The binder covered a surface where the target's β-strands lie beside a helical stretch, with hydrophobic side chains in the middle and charged ones around the rim. The target was a Streptomyces protein of the nitroreductase/quinone reductase family, and the binder was a 126-residue nanobody. Nothing here was measured: the complexes were predicted, and each effect on binding was judged from those models.

Target sequence: MLLTYTGRKSGRRITIPVGYFDWEPGTVLASTFAHSTWIPNLRTGPTGRLRIRGRDYEAVPTVIEDHTAITELLGVFADRKSPREAKMVGLPGDRKPTPEELHEAGAPRRFVLFQLQT

Starting nanobody: QVQLVESGGGLVQAGGSLRLSCAASGNLSSPSLWGWYRQTPGSQRELVATIFIAFSSAAGNTNYVDSVKGRFTISGDNAKNTVYLQMSSLKPEDTAVYYCNLELFSRGPGGRYGYWGQGTQVTVSS

A model of the two together, with the target as the first chain:
Amino acid sequence: MLLTYTGRKSGRRITIPVGYFDWEPGTVLASTFAHSTWIPNLRTGPTGRLRIRGRDYEAVPTVIEDHTAITELLGVFADRKSPREAKMVGLPGDRKPTPEELHEAGAPRRFVLFQLQT
Amino acid sequence: QVQLVESGGGLVQAGGSLRLSCAASGNLSSPSLWGWYRQTPGSQRELVATIFIAFSSAAGNTNYVDSVKGRFTISGDNAKNTVYLQMSSLKPEDTAVYYCNLELFSRGPGGRYGYWGQGTQVTVSS
């Protein structure tokens, strides 16, 4: 998907590609790494815009950076998503991950739940 | 099955405060995304605030739409399966029916994961 946000220092609109997964109707889960430069702009700036499969949405982000929350989210992710999708977030695709594997996959990562406005 | 019950709405003068509650019945042994939404007649529901709560932690990850930042606070109480919306510095534009939404992040095979409450009216007089 394409994320457009306002740069907190420059005030410019910035568009980047972001990896994402469909989650629930009207909700997408974006994954990134802990040092991604765009995450801080979502906490302090205006609501972002997403382009998904050729359609544009206003979206309210919920940044998930608490390590316990990330580990629990990854446990759910591993149970719901395909082996290919599990590997995209650093989990084993061919078996249930251990609690330690969930923790290790989560440590370098951050997630954002985007609730799409219609 | 989870049922959501909103409470705490009512009539309040501009500049006043209200606290909304959303209590969930049933088993919530999962991380969860809660949202407060509001709706006026003739408009679509608008998201107001969100909180993502880990099951094994009291800490939550919150966000707000711009129009309520600094005035509204979302919080949770895991022991009571309840989230709150503390509304302060209320304006007539905040008049709406407020709805609670819950998305459960259950690990097991699919039951229903998304739930809505019945709504509670908030009216802010000028």
């Amino acid at each position: 998907m394409l994320l457009t946000y306002t740069g907190r220092k420059s005030g410019r609109r910035i568009t980047i590609p972001v990896g994402y997964f469909d989650w629930e109707p009207g909700t997408v889960l974006a994954s990134t790494f802990a040092h991604s430069t765009w995450i801080p702009n979502l906490r302090t700036g205006p609501t972002g815009r997403l382009r998904i499969r050729g359609r544009d949405y206003e979206a309210v982000p919920t940044v998930i950076e608490d390590h316990t929350a990330i580990t629990e989210l990854l446990g759910v992710f591993a149970d719901r998503k395909s082996p290919r999708e599990a590997k995209m977030v650093g989990l084993p695709g061919d078996r249930k991950p251990t609690p330690e594997e969930l923790h290790e996959a989560g440590a370098p990562r951050r997630f954002v739940l985007f609730q799409l406005q219609t | 099955q989870v049922q959501l019950v909103e409470s705490g709405g009512g009539l309040v003068q501009a500049g006043g405060s209200l606290r909304l509650s959303c209590a969930a019945s049933g088993n919530l042994s999962s991380p969860s995304l809660w949202g407060w939404y509001r709706q006026t007649p003739g408009s679509q529901r608008e998201l107001v605030a969100t909180i993502f709560i880990a099951f094994s932690s009291a800490a939550g990850n919150t966000n707000y739409v711009d129009s309520v930042k600094g005035r509204f606070t979302i919080s949770g109480d895991n022991a009571k399966n309840t989230v709150y919306l503390q509304m302060s510095s209320l304006k007539p534009e905040d008049t709406a029916v407020y709805y609670c939404n819950l998305e459960l992040f259950s690990r097991g095979p699919g039951g229903r994961y998304g739930y809505w409450g019945q709504g509670t009216q908030v009216t802010v007089s000028s």

Numbering runs sequentially along each chain and follows no antibody scheme. At the start, the binder's CDR2 lay along the target's helical T68, A69 and E72, its CDR3 reached from W23 and E24 across to D79 and R80, and its CDR1 and framework touched the strands around V60, L113 and Q115. Each variant was compared with its parent, the best design up to that point. All mutations were in the binder.

Carrying F55→V/S57→V, the binder was predicted to bind better than the starting design. The local contacts did not explain this. In CDR2, V55 kept the backbone hydrogen bond that phenylalanine had made to target E72, while V57 lost the serine's contact with target T68 and found no steady partner. Farther away, binder T50 moved its hydrogen bond from target T62 to Q115, binder L47 gained a backbone bond to target Q117, and binder N63 settled against target V60. Binder Y37 let go of target Q115, and binder F52 of target L73. The nanobody may have seated itself a little differently, though neither valine could be credited alone. This variant became the parent.

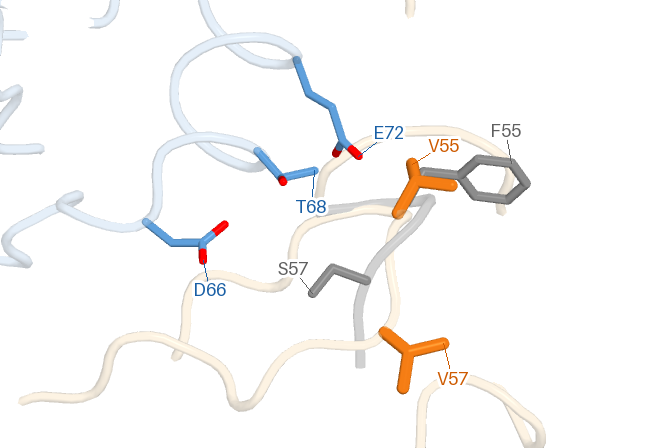
F55→V and S57→V near target D66, T68 and E72, with old side chains in gray, new ones in orange and target residues in blue. Only one of the repeated predictions is pictured each time, with dashes for its possible hydrogen bonds; some don't hold up in repeat predictions, and the text doesn't count them.

Under L33→Y/A54→Y/R107→Y, predicted binding was far worse. The variant had no reliable placement on the target, so only the old contacts could be read. Binder L33 in CDR1 had rested on target L113 and Q115, and binder A54 in CDR2 on target A69. Binder R107 in CDR3 had lain along target G75 and V76, hydrogen-bonding to the G75 backbone and forming a salt bridge with D79. Tyrosine could have crowded the first two sites and could not supply the charge at the third. The parent was kept.

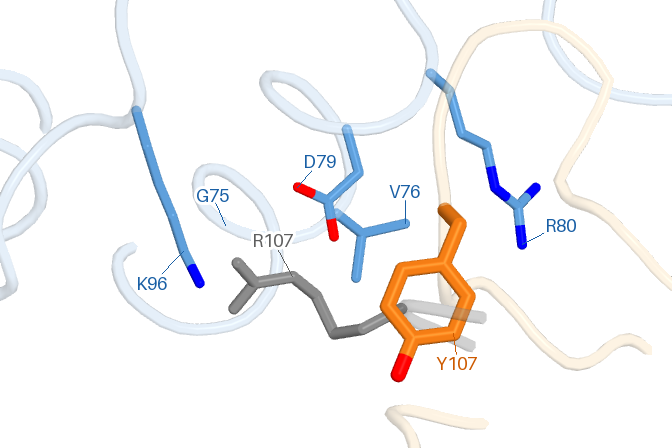
R107→Y, laid onto the parent's pose, with target G75, V76, D79, R80 and K96.

The short version for L104→I/S106→T: likely worse binding. In CDR3, L104 had made a backbone hydrogen bond to target R80, whereas I104 only grazed E24 and R80. Position 106 hardly reached the target as either serine or threonine. Binder L47 lost its bond to target Q117, and binder T50 and Y37 returned to their starting partners. Both new residues branch at the β-carbon, which restricts the backbone and may have shifted the loop. The mutations were dropped.

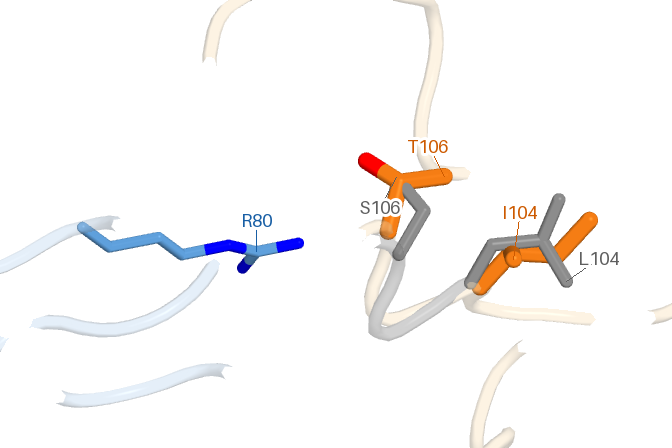
L104→I and S106→T beside target R80.

Computed for F52→M: much weaker binding. The phenylalanine in CDR2 had packed against target I64 and L113, and with methionine the complex could not be modelled with confidence. Since this mutation came alone, it suggested that hydrophobicity was not enough here. A flat, rigid ring probably filled the patch in a way that a flexible chain could not. F52 stayed.

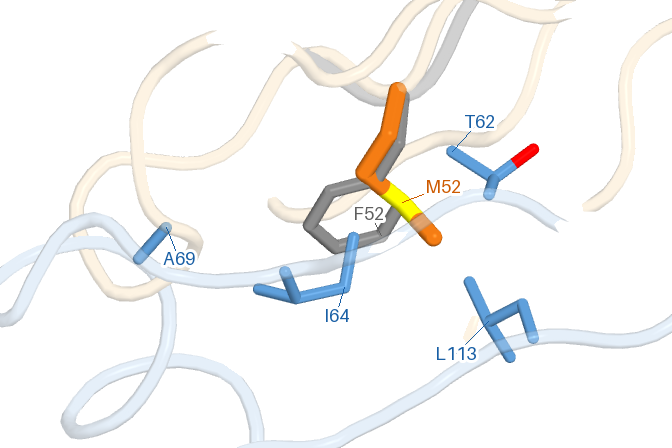
F52→M, laid onto the parent's pose, with target T62, I64, A69 and L113.

F105→D/Y113→R on the binder sent predicted binding far below the parent's, and no dependable binding mode emerged. In CDR3, F105 had sat among target W23, L73, V76 and L113, and binder Y113 had leaned on target R80. Putting a carboxylate in that hydrophobic cluster would cost both packing and hydration, which made aspartate the likelier cause, although this pair could not separate the two. Neither was carried forward.

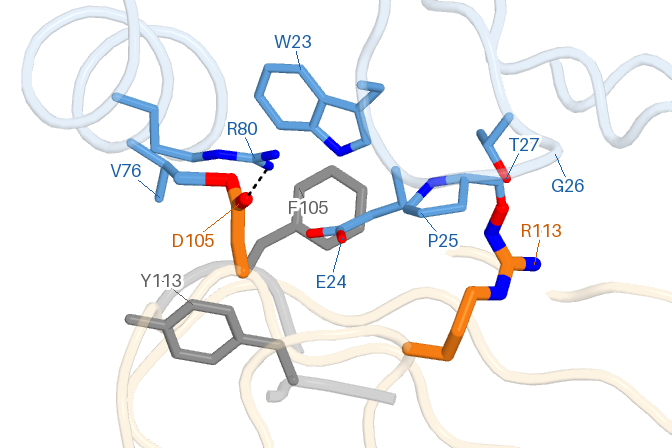
F105→D and Y113→R with target W23, E24, P25, G26, T27, V76 and R80.

Carrying F52→A/E103→R/S106→G, the binder was expected to bind far worse than the parent. Its position on the target was uncertain. Alanine removed the ring that had covered target I64 and L113. Arginine replaced a CDR3 glutamate that had packed on target E24 and hydrogen-bonded to T27, and glycine may have loosened the same loop. Given the methionine result, losing F52 could have been sufficient, so little was learned about the other two. The parent remained.

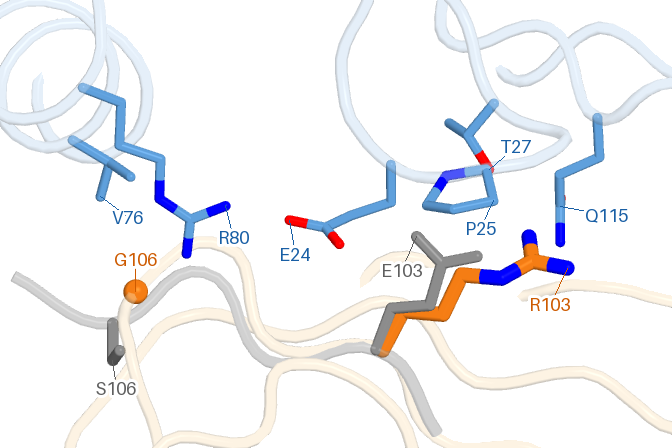
E103→R and S106→G, laid onto the parent's pose, with target E24, P25, T27, V76, R80 and Q115.

Under S56→N, modelled binding was better. In the parent, this CDR2 serine had bonded to target E72 only through its backbone. Asparagine kept that bond and also engaged E72 with its side chain, whose amide reaches farther than a hydroxyl and is a good donor to a carboxylate. Next door, binder V57 now packed on target D66 and A69, suggesting that the loop had drawn closer to the helix. This variant became the parent.

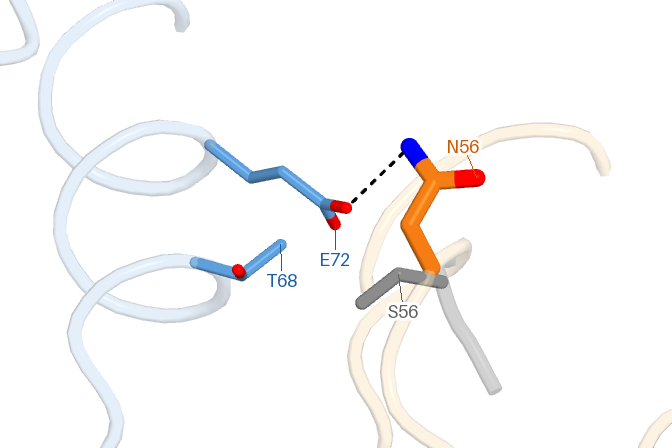
S56→N beside target T68 and E72.

The short version for L33→I: likely far worse binding. Leucine had packed on target L113 and Q115, and its isomer yielded no trustworthy complex. With size and hydrophobicity essentially unchanged, shape was the probable cause, since moving the branch next to the backbone could spoil either the fit to the strand or the conformation of CDR1. L33 was retained.

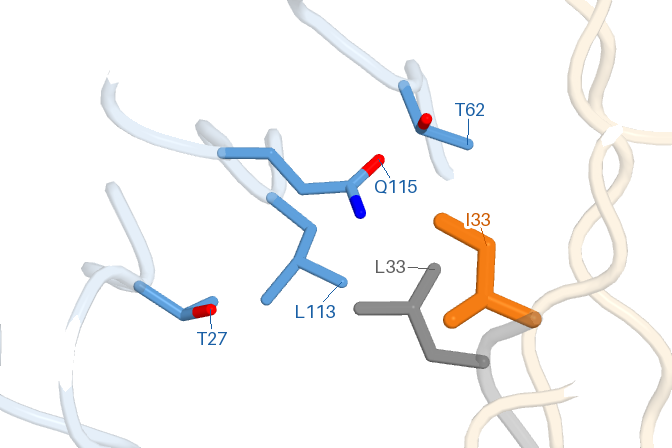
L33→I with target T27, T62, L113 and Q115.

Computed for T50→Q/F52→Y/V55→Y: much weaker binding, with no settled pose to inspect. All three CDR2 side chains grew. Binder T50 had hydrogen-bonded to target Q115, and the longer glutamine may have overshot it. Tyrosine at 52 would bring a hydroxyl into the hydrophobic patch at target I64 and L113. Position 55 had bonded to target E72 through its backbone and had already accommodated a ring in the starting design, making it the least obvious suspect. The set was discarded.

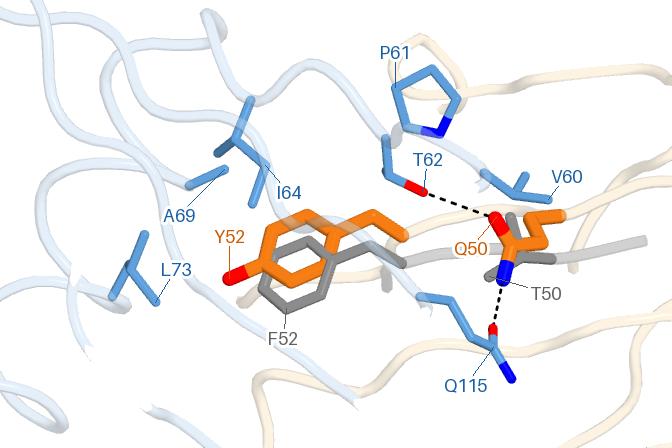
T50→Q and F52→Y with target V60, P61, T62, I64, A69, L73 and Q115.

E103→Q/S106→L/Y113→R on the binder raised predicted binding above the parent's. Binder E103 had placed a negative charge close to target E24. Glutamine removed that charge while keeping the packing on E24 and the hydrogen bond to T27. Binder Y113 had packed on target E24 and R80, and arginine formed a salt bridge with E24 while still lying against R80, despite their like charges. L106 made as little contact as the serine had. Better charge matching around E24 was a plausible explanation, though the shares were unresolved. The result also pointed to F105→D as the trouble in the earlier variant containing R113. All three mutations entered the new parent.

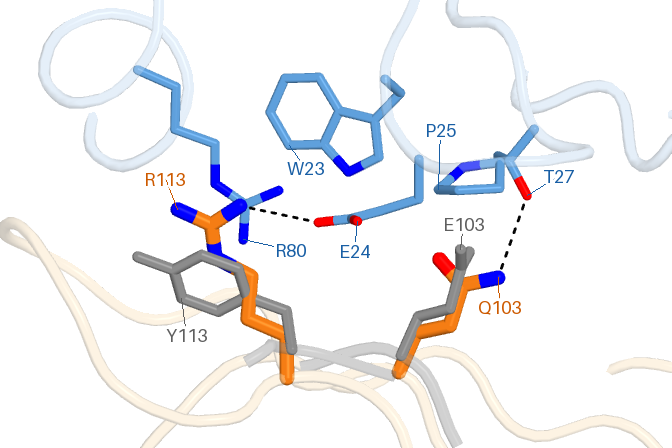
E103→Q and Y113→R with target W23, E24, P25, T27 and R80.

Carrying L33→T/R107→Q, the binder was predicted to bind far worse than the parent and could not be placed reliably. Threonine offered less hydrophobic surface than leucine to target L113 and Q115. Glutamine could not reproduce the arginine's salt bridge to target D79, although it did remove a positive charge near target K96. Position 33 had already proved sensitive, so the cost of losing R107 stayed unknown. The parent was unchanged.

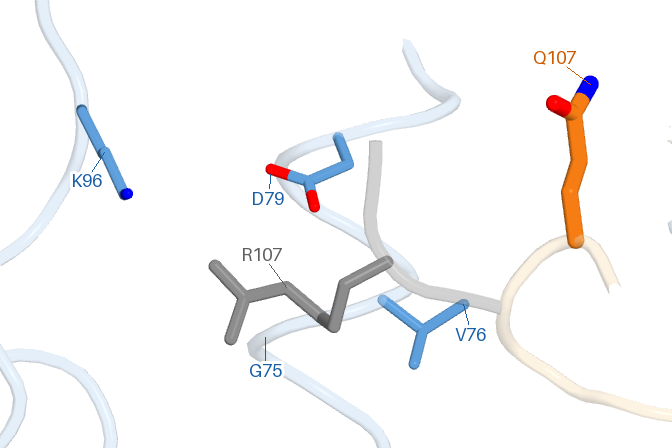
R107→Q, laid onto the parent's pose, with target G75, V76, D79 and K96.

Under R113→Y, computed binding was worse. The restored tyrosine packed on target E24 and R80, but the salt bridge to E24 was gone, and in the framework binder D66 lost its hydrogen bond to the backbone of target T47. This reversal isolated a benefit from arginine, suggesting that pairing with E24 outweighed any repulsion from R80. R113 was kept.

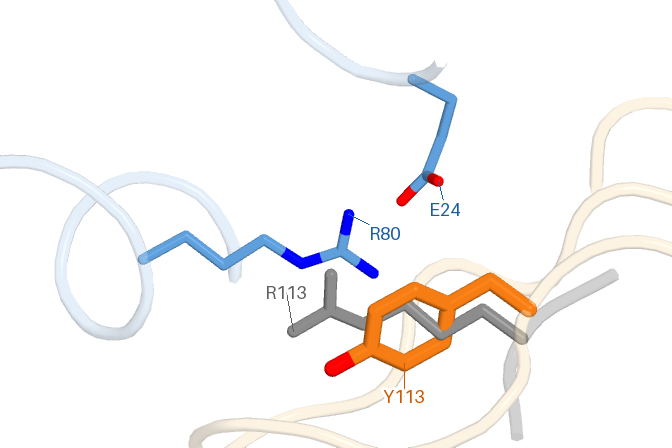
R113→Y beside target E24 and R80.

The short version for L33→Y/F105→L: likely far worse binding. Binder Y33 still packed on target L113 but no longer on Q115. Binder L105 touched target E24 and V76, having lost the phenylalanine's contacts with W23, L73 and L113. Binder L47 and T50 lost their hydrogen bonds to target Q117 and Q115, and binder V57 left target A69. New contacts, from binder F52 to target A69, V55 to E72 and G111 to R80, evidently did not compensate. Leucine seemed too small to span the hydrophobic cluster, but either mutation could have driven the decline. Both were rejected.

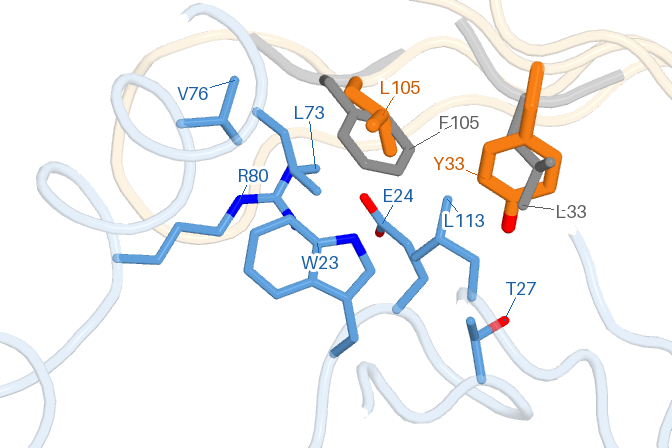
L33→Y and F105→L with target W23, E24, T27, L73, V76, R80 and L113.

Computed for L33→T: much weaker binding. Threonine only brushed target L113 and Q115, where leucine had packed. The effect reached CDR3, where binder Q103 lost its hydrogen bond to target T27 and binder L104 its backbone bond to target R80. Binder P31 gained packing on target E72 and V76, and binder F105 on E24. Leucine therefore appeared to help seat the wider interface, and its replacement alone could account for the L33→T/R107→Q result. The parent stood.

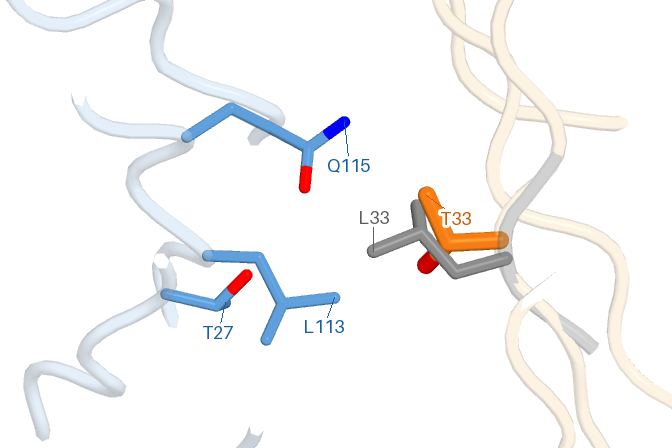
L33→T with target T27, L113 and Q115.

N56→H/F105→L/R113→W on the binder left predicted binding far below the parent's, without a credible model of the complex. Histidine replaced the amide that had bonded to target E72, leucine removed the ring from among target W23, L73, V76 and L113, and tryptophan gave up the charge that had paired with target E24. Each could have contributed, and none was carried forward.

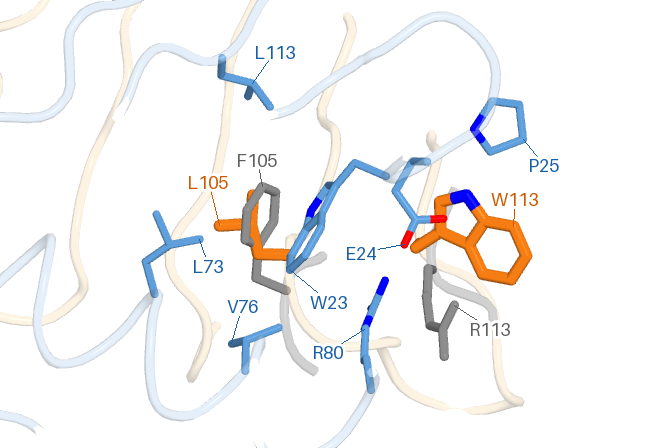
F105→L and R113→W with target W23, E24, P25, L73, V76, R80 and L113.

The best design overall carried F55→V/S56→N/S57→V/E103→Q/S106→L/Y113→R. It was predicted to bind far better than the starting nanobody, and its interface was modelled with confidence.

Final nanobody: QVQLVESGGGLVQAGGSLRLSCAASGNLSSPSLWGWYRQTPGSQRELVATIFIAVNVAAGNTNYVDSVKGRFTISGDNAKNTVYLQMSSLKPEDTAVYYCNLQLFLRGPGGRRGYWGQGTQVTVSS

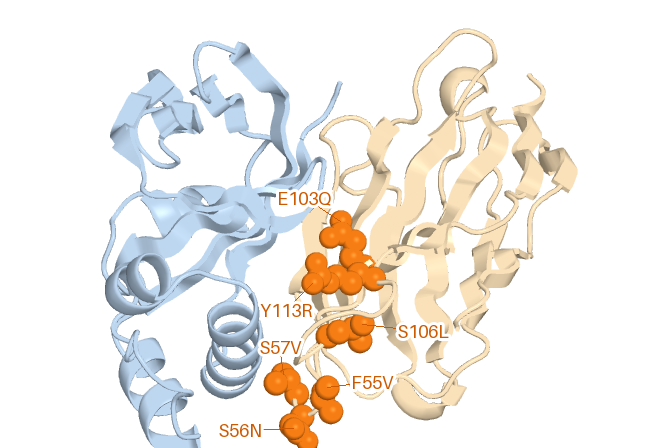
The whole final complex, with the target in pale blue, the binder in pale orange and the side chains that differ from the start as orange spheres.

The predictions favored a closely fitted hydrophobic core around target L113, made of binder L33, F52 and F105. Position 33 needed leucine, with isoleucine and threonine each doing badly alone, and methionine could not stand in for phenylalanine at 52. Phenylalanine also looked best at 105, against target W23, L73 and V76, although its replacements were only tried alongside other mutations.

Around that core, the predictions favored side chains matched to the target's acidic residues: asparagine at binder 56 for target E72, and arginine at binder 113 for target E24, with neutral glutamine nearby at 103. Binder R107 paired with target D79, and binder T50 and L47 held target Q115 and Q117, though none of the three was tested alone. Binder positions 55 and 106 showed little side-chain contact and had no established preference. The changes to avoid were those that reshaped, shrank or charged the three core side chains, even when they looked conservative, and those that removed the positive charge facing target E24.